Researcher: What surface of the target does this nanobody cover?

Modeller: It covers a mostly helical patch of Arabidopsis thaliana glutathione S-transferase TCHQD, where glutamates and arginines surround a few hydrophobic side chains. All structures and binding effects here come from computation, not experiment.

Researcher: The target sequence is: MQLYHHPYSIDSQRVRLALEEKGIDYTSYHVNPITGKHMDPSFFRMNPNAKLPVFRNGSHIILDTIEIIEYLERIAEVSSGIEDATFNREVVEWMRKIREWESKLFTLAHIPDNRRLYVSKFLRMVVIARMAESPDLASAYHRKLREAYDTEDKLKDPGALRRSKDHLLRLLDEVETKLEGTTYLAGNEFSMADVMLIPVLARLSLLDLEEEYISSRKNLAEYWALVRRRPSYKKVIGRYFNGWRKYATLVKTWMFVRVRSLLRKY

The starting nanobody is: QVQLQESGGGLVQPGGSLRLSCAASGFTFSSYAMSWVRQAPGEGREWVSSISSSGGSTYYADSVKGRFTIARDNVKNTLYLLMDSLKSDDTAVYYCARDYRYSGWYKPYFDYWGQGTQVTVSS

Modelled complex:
Amino acid sequence: MQLYHHPYSIDSQRVRLALEEKGIDYTSYHVNPITGKHMDPSFFRMNPNAKLPVFRNGSHIILDTIEIIEYLERIAEVSSGIEDATFNREVVEWMRKIREWESKLFTLAHIPDNRRLYVSKFLRMVVIARMAESPDLASAYHRKLREAYDTEDKLKDPGALRRSKDHLLRLLDEVETKLEGTTYLAGNEFSMADVMLIPVLARLSLLDLEEEYISSRKNLAEYWALVRRRPSYKKVIGRYFNGWRKYATLVKTWMFVRVRSLLRKY
Amino acid sequence: QVQLQESGGGLVQPGGSLRLSCAASGFTFSSYAMSWVRQAPGEGREWVSSISSSGGSTYYADSVKGRFTIARDNVKNTLYLLMDSLKSDDTAVYYCARDYRYSGWYKPYFDYWGQGTQVTVSS
Repeated sequence: MQLYHHPYSIDSQRVRLALEEKGIDYTSYHVNPITGKHMDPSFFRMNPNAKLPVFRNGSHIILDTIEIIEYLERIAEVSSGIEDATFNREVVEWMRKIREWESKLFTLAHIPDNRRLYVSKFLRMVVIARMAESPDLASAYHRKLREAYDTEDKLKDPGALRRSKDHLLRLLDEVETKLEGTTYLAGNEFSMADVMLIPVLARLSLLDLEEEYISSRKNLAEYWALVRRRPSYKKVIGRYFNGWRKYATLVKTWMFVRVRSLLRKY
Repeated sequence: QVQLQESGGGLVQPGGSLRLSCAASGFTFSSYAMSWVRQAPGEGREWVSSISSSGGSTYYADSVKGRFTIARDNVKNTLYLLMDSLKSDDTAVYYCARDYRYSGWYKPYFDYWGQGTQVTVSS
């Protein structure tokens, strides 16, 4: 089993948490989206949406995060010998609800305007260059270019940003209420619902927003402290959020962008 | 309110082709696996084909493999079934059905159905 991912991608973290919690072995391939490597023609042919993660098991390529998680659930059921797995509608409903919050817009809104515009312009130039290099993929690259412009338009729309924030607040209030009665999101046992939520909380921590969104909610704060003690969290997220790896990744990304800007490489 | 409305059925000669459509509304279409299920006169419902929420995975009953193609358009919220090389055995009412899950990989769990569209293959 192979996973193409980045340690700071929310959806990559979700799939890796699922793999670690289920004890499933996999081969890890890092792809940094800020460098535009997810737009390379070889990767794009396998993944025309240029999104992380990409999961592969033999000839099976699965691109959707929740479809990957449901596939991993099935594999774990077969390996454990559990037949006719219990219908867990609540877990699926939580996964769907958590997925509906748009983390990309929220994250970009917390980056200084000058930096988000520079990165967006750089990405557009990479996409245009790749379109010229690989005419057979031009329609898919054009779709990615349109997505970049659409995101820039949303970042200029205060209503879109407000709706993203309000959506997150409602989601976290629902989580807070649920955690009054249960240890984990879908019950007293860890489930794939928690796998979907934990990277959202980790993103809030990365953006220095714990106080506003997590600590203000008693049950969520206790939950956050609890889930960070899990071995899966430490391996998938904690290793990359606290230490020299965080700084090394930021420095490498910053230097890559700066060097290409100075060399005028497009 | 969840709504599924099938169209594109009709009368066709053996060996002919039809394209069925299912217009979905009242829910986030891209968050659900979708299926086609058919019912011949006097018979129970028979699963025909399923497609994952993203469209990345497709599944077919053995009786239709190589002849039918399931597809979806998550921008237009529409499910399709392209039926080629039709046989008299394919005569049935075809239903669009929603799975509550994303993958449709295993044992689909249908929570909503359309009203169906008639497909008749006669010589």

Numbering runs sequentially along each chain, without an antibody scheme. How do the two meet?

Modeller: The binder's S31 and Y32 in CDR1 lie against target R96, while S52, S53 and S54 in CDR2 hydrogen-bond to target E67. CDR3 spreads its aromatic rings over target I66, Y71, R74, R89 and V92, and hydrogen-bonds to E70.

Researcher: What does Y112S do in the binder's CDR3?

Modeller: The mutant ranks lower than the start. Neither residue keeps a contact with the target, but binder Y102 loses its packing against target V92, and S103 against target E70. The tyrosine may support the loop's shape, and it stays.

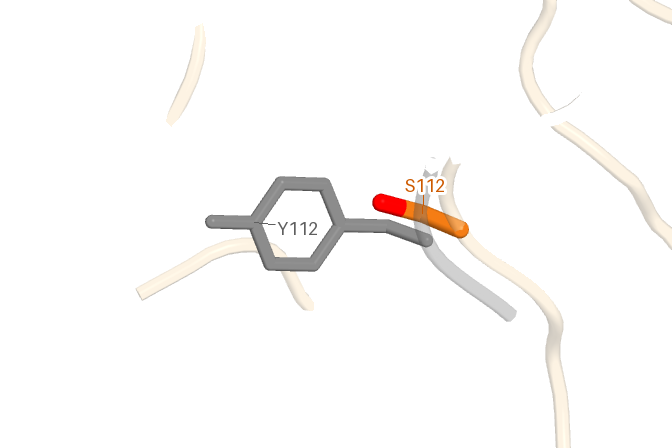
Y112S, with no target residue near enough to draw; close-ups show old side chains in gray, new ones in orange and target residues in blue. Throughout, dashed lines are the polar contacts of just the one model drawn; the text follows the consensus of the predictions, so the two can differ.

Researcher: And S103T with W105Y, both in CDR3?

Modeller: The predicted effect is negative. T103 keeps the hydrogen bonds to target E70 and adds contact with E67. W105 rests against target Y71 and R74, whereas Y105 reaches only R74. The smaller ring may cover this helix less well, though the two mutations aren't separated.

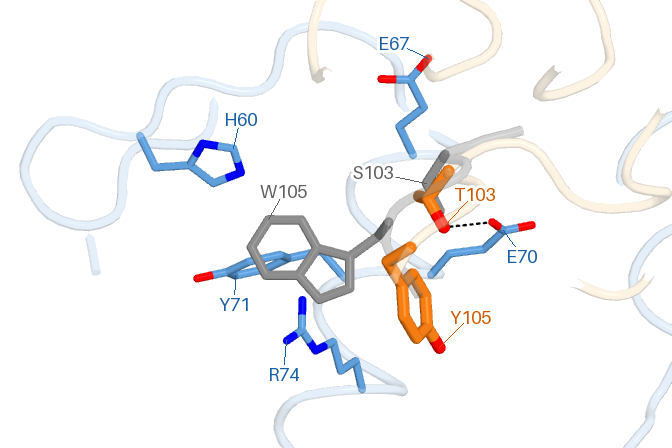
S103T and W105Y with target E67, E70, Y71 and R74.

Researcher: How about S31H in CDR1 with R101D in CDR3?

Modeller: That mutant ranks far lower. Originally, S31 sits against target R96 with a backbone hydrogen bond, and R101 only grazes target E70, V92 and R96. The mutant can't be placed reliably, so there are no new contacts to explain the drop.

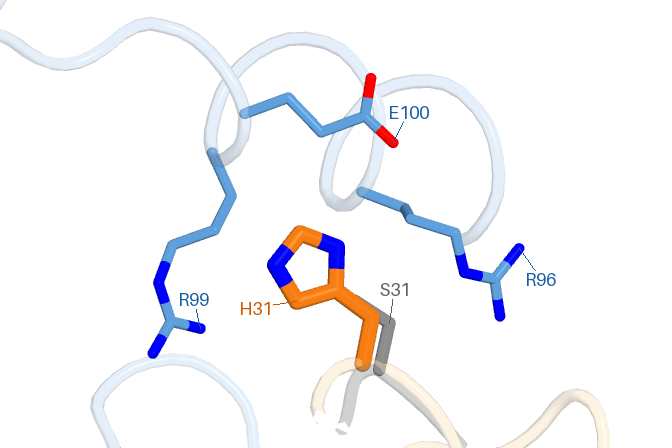
S31H with target R96, R99 and E100.

Researcher: What happens with Y109E in CDR3?

Modeller: It is predicted to strengthen binding, and becomes the best design so far. Y109 only brushes target A85, and E109 has no lasting partner. Elsewhere, binder R101 settles against target E70, and Y102 gains a hydrogen bond to target R96, so the benefit may be indirect.

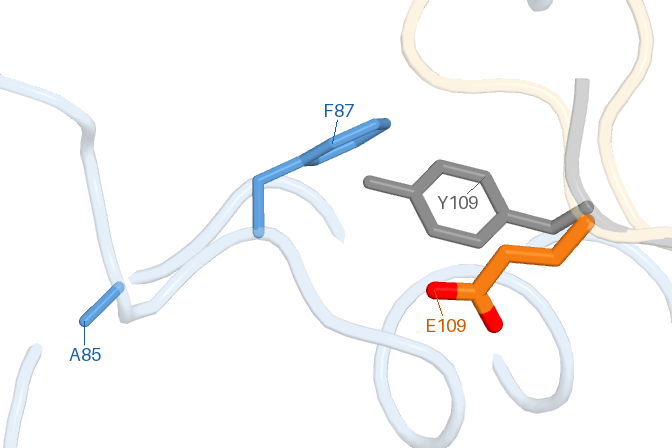
Y109E with target A85 and F87.

Researcher: With E109 in place, what does Y102F do in the same loop?

Modeller: It is predicted to be harmless but no help, so Y102 stays. Phenylalanine keeps the contacts with target I66, V92 and R96 and adds packing against E70 and R99. Removing the hydroxyl costs the hydrogen bond to R96, and binder R101 leaves E70. These gains and losses may cancel.

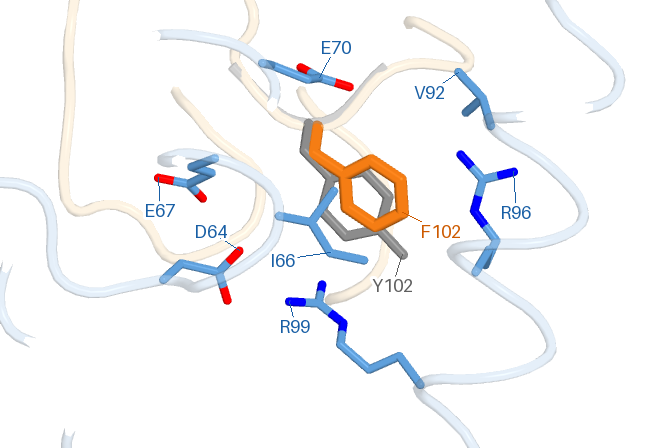
Y102F with target I66, E70, V92, R96 and R99.

Researcher: What about S35N in CDR1, together with E109Y and Y112S?

Modeller: Predicted affinity is lower. Positions 35 and 112 have no stable target contact before or after. The restored Y109 meets target F87, as does binder Y100, but Y102 loses target V92 and binder D111 loses its salt bridge to target R89. The result fits undoing Y109E and repeating Y112S, leaving the role of S35N unclear.

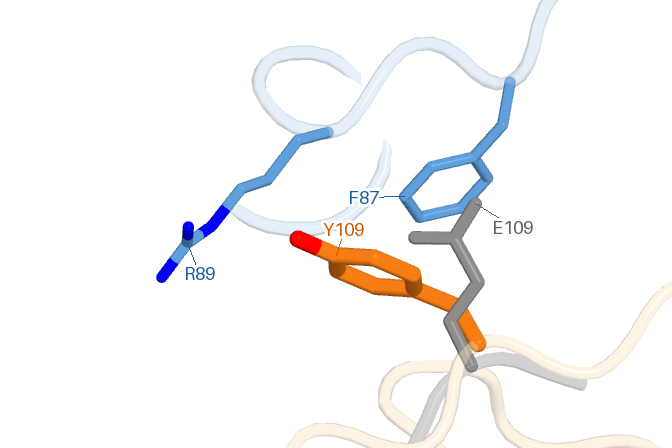
E109Y with target F87 and R89.

Researcher: And S31D alongside E109Y and Y112S?

Modeller: This mutant is predicted to weaken binding greatly. Y109 again meets target F87, and S112 has no partner. D31 still touches target R96, but loses the backbone hydrogen bond and brings a negative charge near target E100. Repulsion plausibly adds to the cost of the other two mutations: an acid placed beside an arginine also feels that arginine's neighbours.

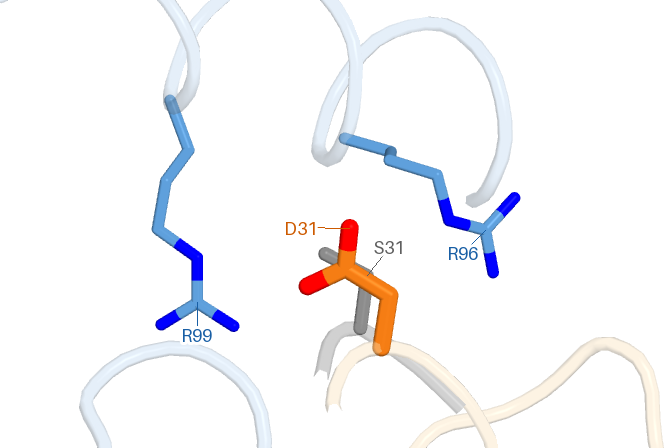
S31D with target R96 and R99.

Researcher: What does S53K do in CDR2?

Modeller: It is predicted to be very harmful. S53 hydrogen-bonds to target E67 through both backbone and side chain. Lysine might seem to suit a glutamate, but it probably can't reproduce that short-range geometry. This remains an inference, because the mutant's position on the target is uncertain.

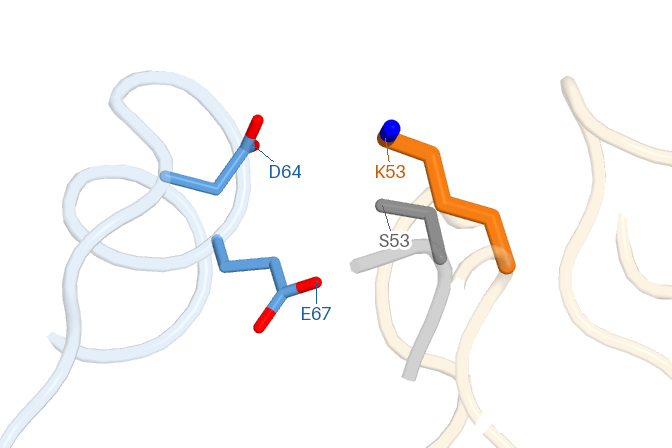
S53K with target D64 and E67.

Researcher: How do Y100W and Y106W fare together in CDR3?

Modeller: The mutant ranks higher, and both mutations join E109 in the best design so far. W100 keeps the contacts with target R89 and V92 and the backbone hydrogen bond to R96, and also reaches N88. Y106 touches target E73, R74 and F87 and hydrogen-bonds to E77, whereas W106 here lies against E70 and R74. Binder Y32 gains a hydrogen bond to target R96, while Y102 loses its own and S103 loses one to target E70. Broader rings may fit this surface better, but neither tryptophan can take the credit alone.

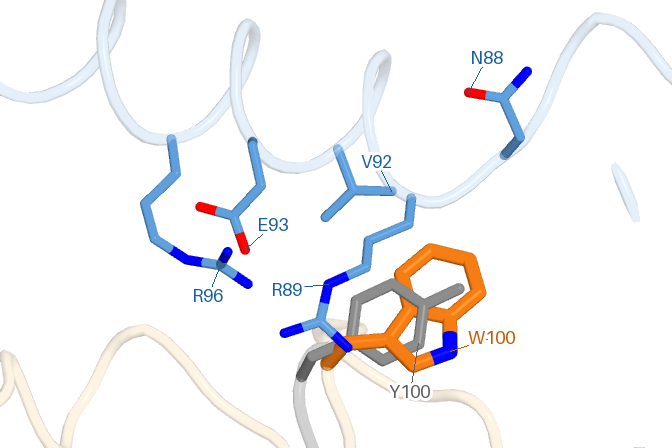
Y100W with target N88, R89, V92 and R96.

Researcher: What does Y102F do with those tryptophans present?

Modeller: Here the predicted effect is negative. The ring keeps target I66 and V92 and gains packing against E70 and M95, but leaves R96. That loss may outweigh gains elsewhere, including a salt bridge from binder R101 to target E70.

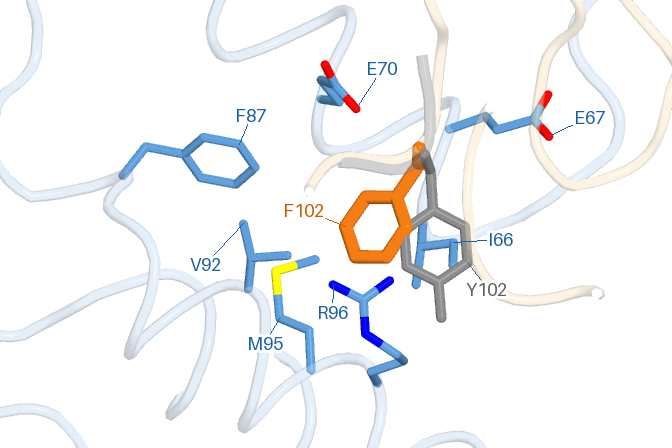
Y102F with target I66, E70, V92, M95 and R96.

Researcher: And S35N with W105Y?

Modeller: Predicted affinity is about unchanged, so neither is adopted. Position 35 still has no target partner, and Y105 gives up the tryptophan's contact with target R74. Binder R101 comes near that same positive residue, while E109 gains a salt bridge to target R89, which may compensate.

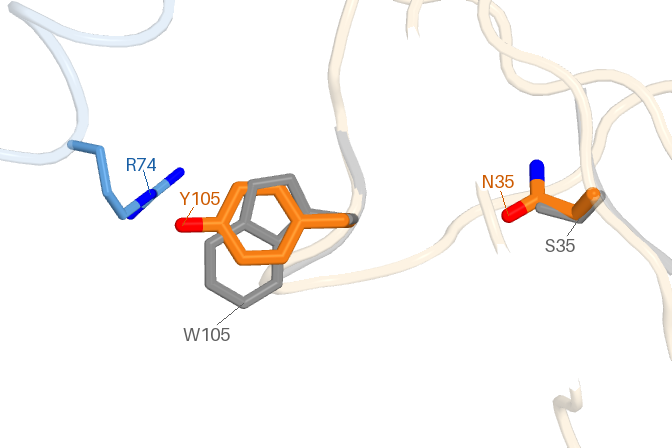
W105Y and S35N with target R74.

Researcher: What about S35N and Y102F with G104N in CDR3?

Modeller: Together they are predicted to be helpful, and all three are carried forward. F102 holds target I66, V92 and R96 and adds R99. Neither asparagine makes a persistent target contact, and the backbone hydrogen bond from G104 to target E70 disappears. However, binder S103 regains its side-chain bond to E70 and touches target E67, while binder T28 bonds to target E100. The loop may settle differently, but no single mutation can be credited.

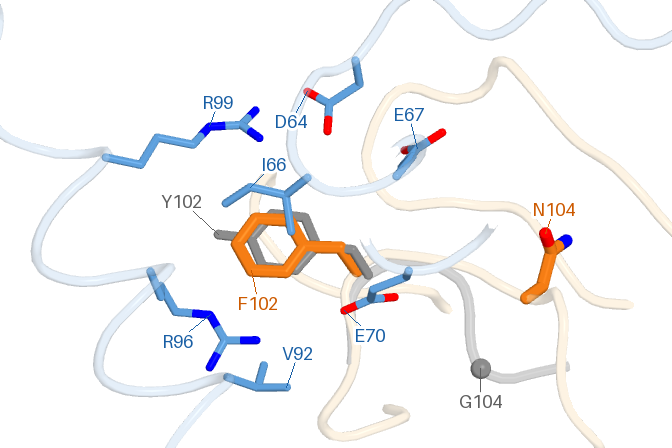
Y102F and G104N with target I66, E67, E70, V92, R96 and R99.

Researcher: What does S54H do in CDR2?

Modeller: It ranks lower than the best design so far. Histidine touches and hydrogen-bonds to target D64 and keeps the backbone bond to E67, but the serine's side-chain bond to E67 is gone. Binder F102 also loses target R99. Reaching D64 seems a poor trade.

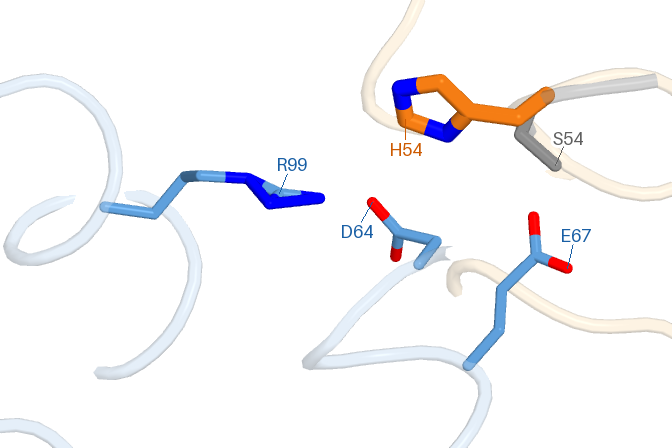
S54H with target D64, E67 and R99.

Researcher: And F102H in CDR3?

Modeller: That mutation is predicted to weaken binding. Histidine stays against target I66 and R96 and hydrogen-bonds to R99, but loses V92. Binder T28 also loses its bond to target E100. A smaller, more polar ring probably suits this partly hydrophobic spot less well.

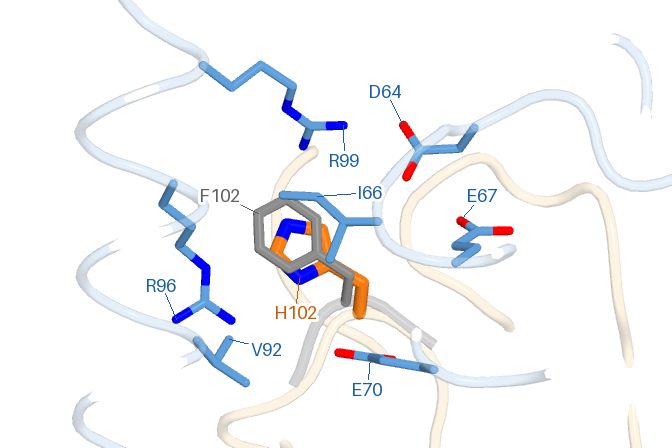
F102H with target I66, V92, R96 and R99.

Researcher: Which design is best overall?

Modeller: The one carrying S35N, Y100W, Y102F, G104N, Y106W and Y109E. It ranks far higher than the start, and its interface is predicted with confidence.

Its sequence is: QVQLQESGGGLVQPGGSLRLSCAASGFTFSSYAMNWVRQAPGEGREWVSSISSSGGSTYYADSVKGRFTIARDNVKNTLYLLMDSLKSDDTAVYYCARDWRFSNWWKPEFDYWGQGTQVTVSS

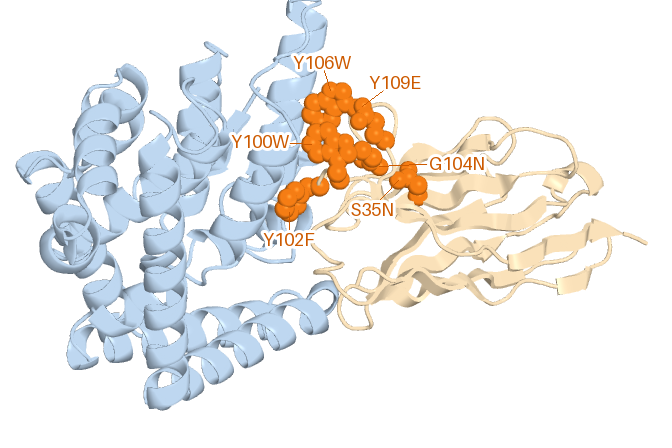
The final complex, with the target pale blue, the binder pale orange and side chains that differ from the start as orange spheres.

Researcher: So what does this target want from a binder?

Modeller: The predictions favor small hydrogen-bonding side chains at its glutamates: binder serines 52 to 54 around target E67, S103 at target E70 and T28 at target E100. Binder S31 and Y32 hold target R96.

They also favor large aromatics in CDR3. In the final model, W100 covers target N88, R89 and V92, and F102 spans target I66, V92, R96 and R99, though the choice between phenylalanine and tyrosine depends on the surrounding sequence. W105 and W106 share target R74, with W105 also reaching Y71 and W106 reaching E77 and F87.

They argue against lysine at binder position 53, histidine at 54 or 102, and probably an acid at 31. Positions with little direct contact matter too: glutamate is preferred to tyrosine at 109, and tyrosine to serine at 112.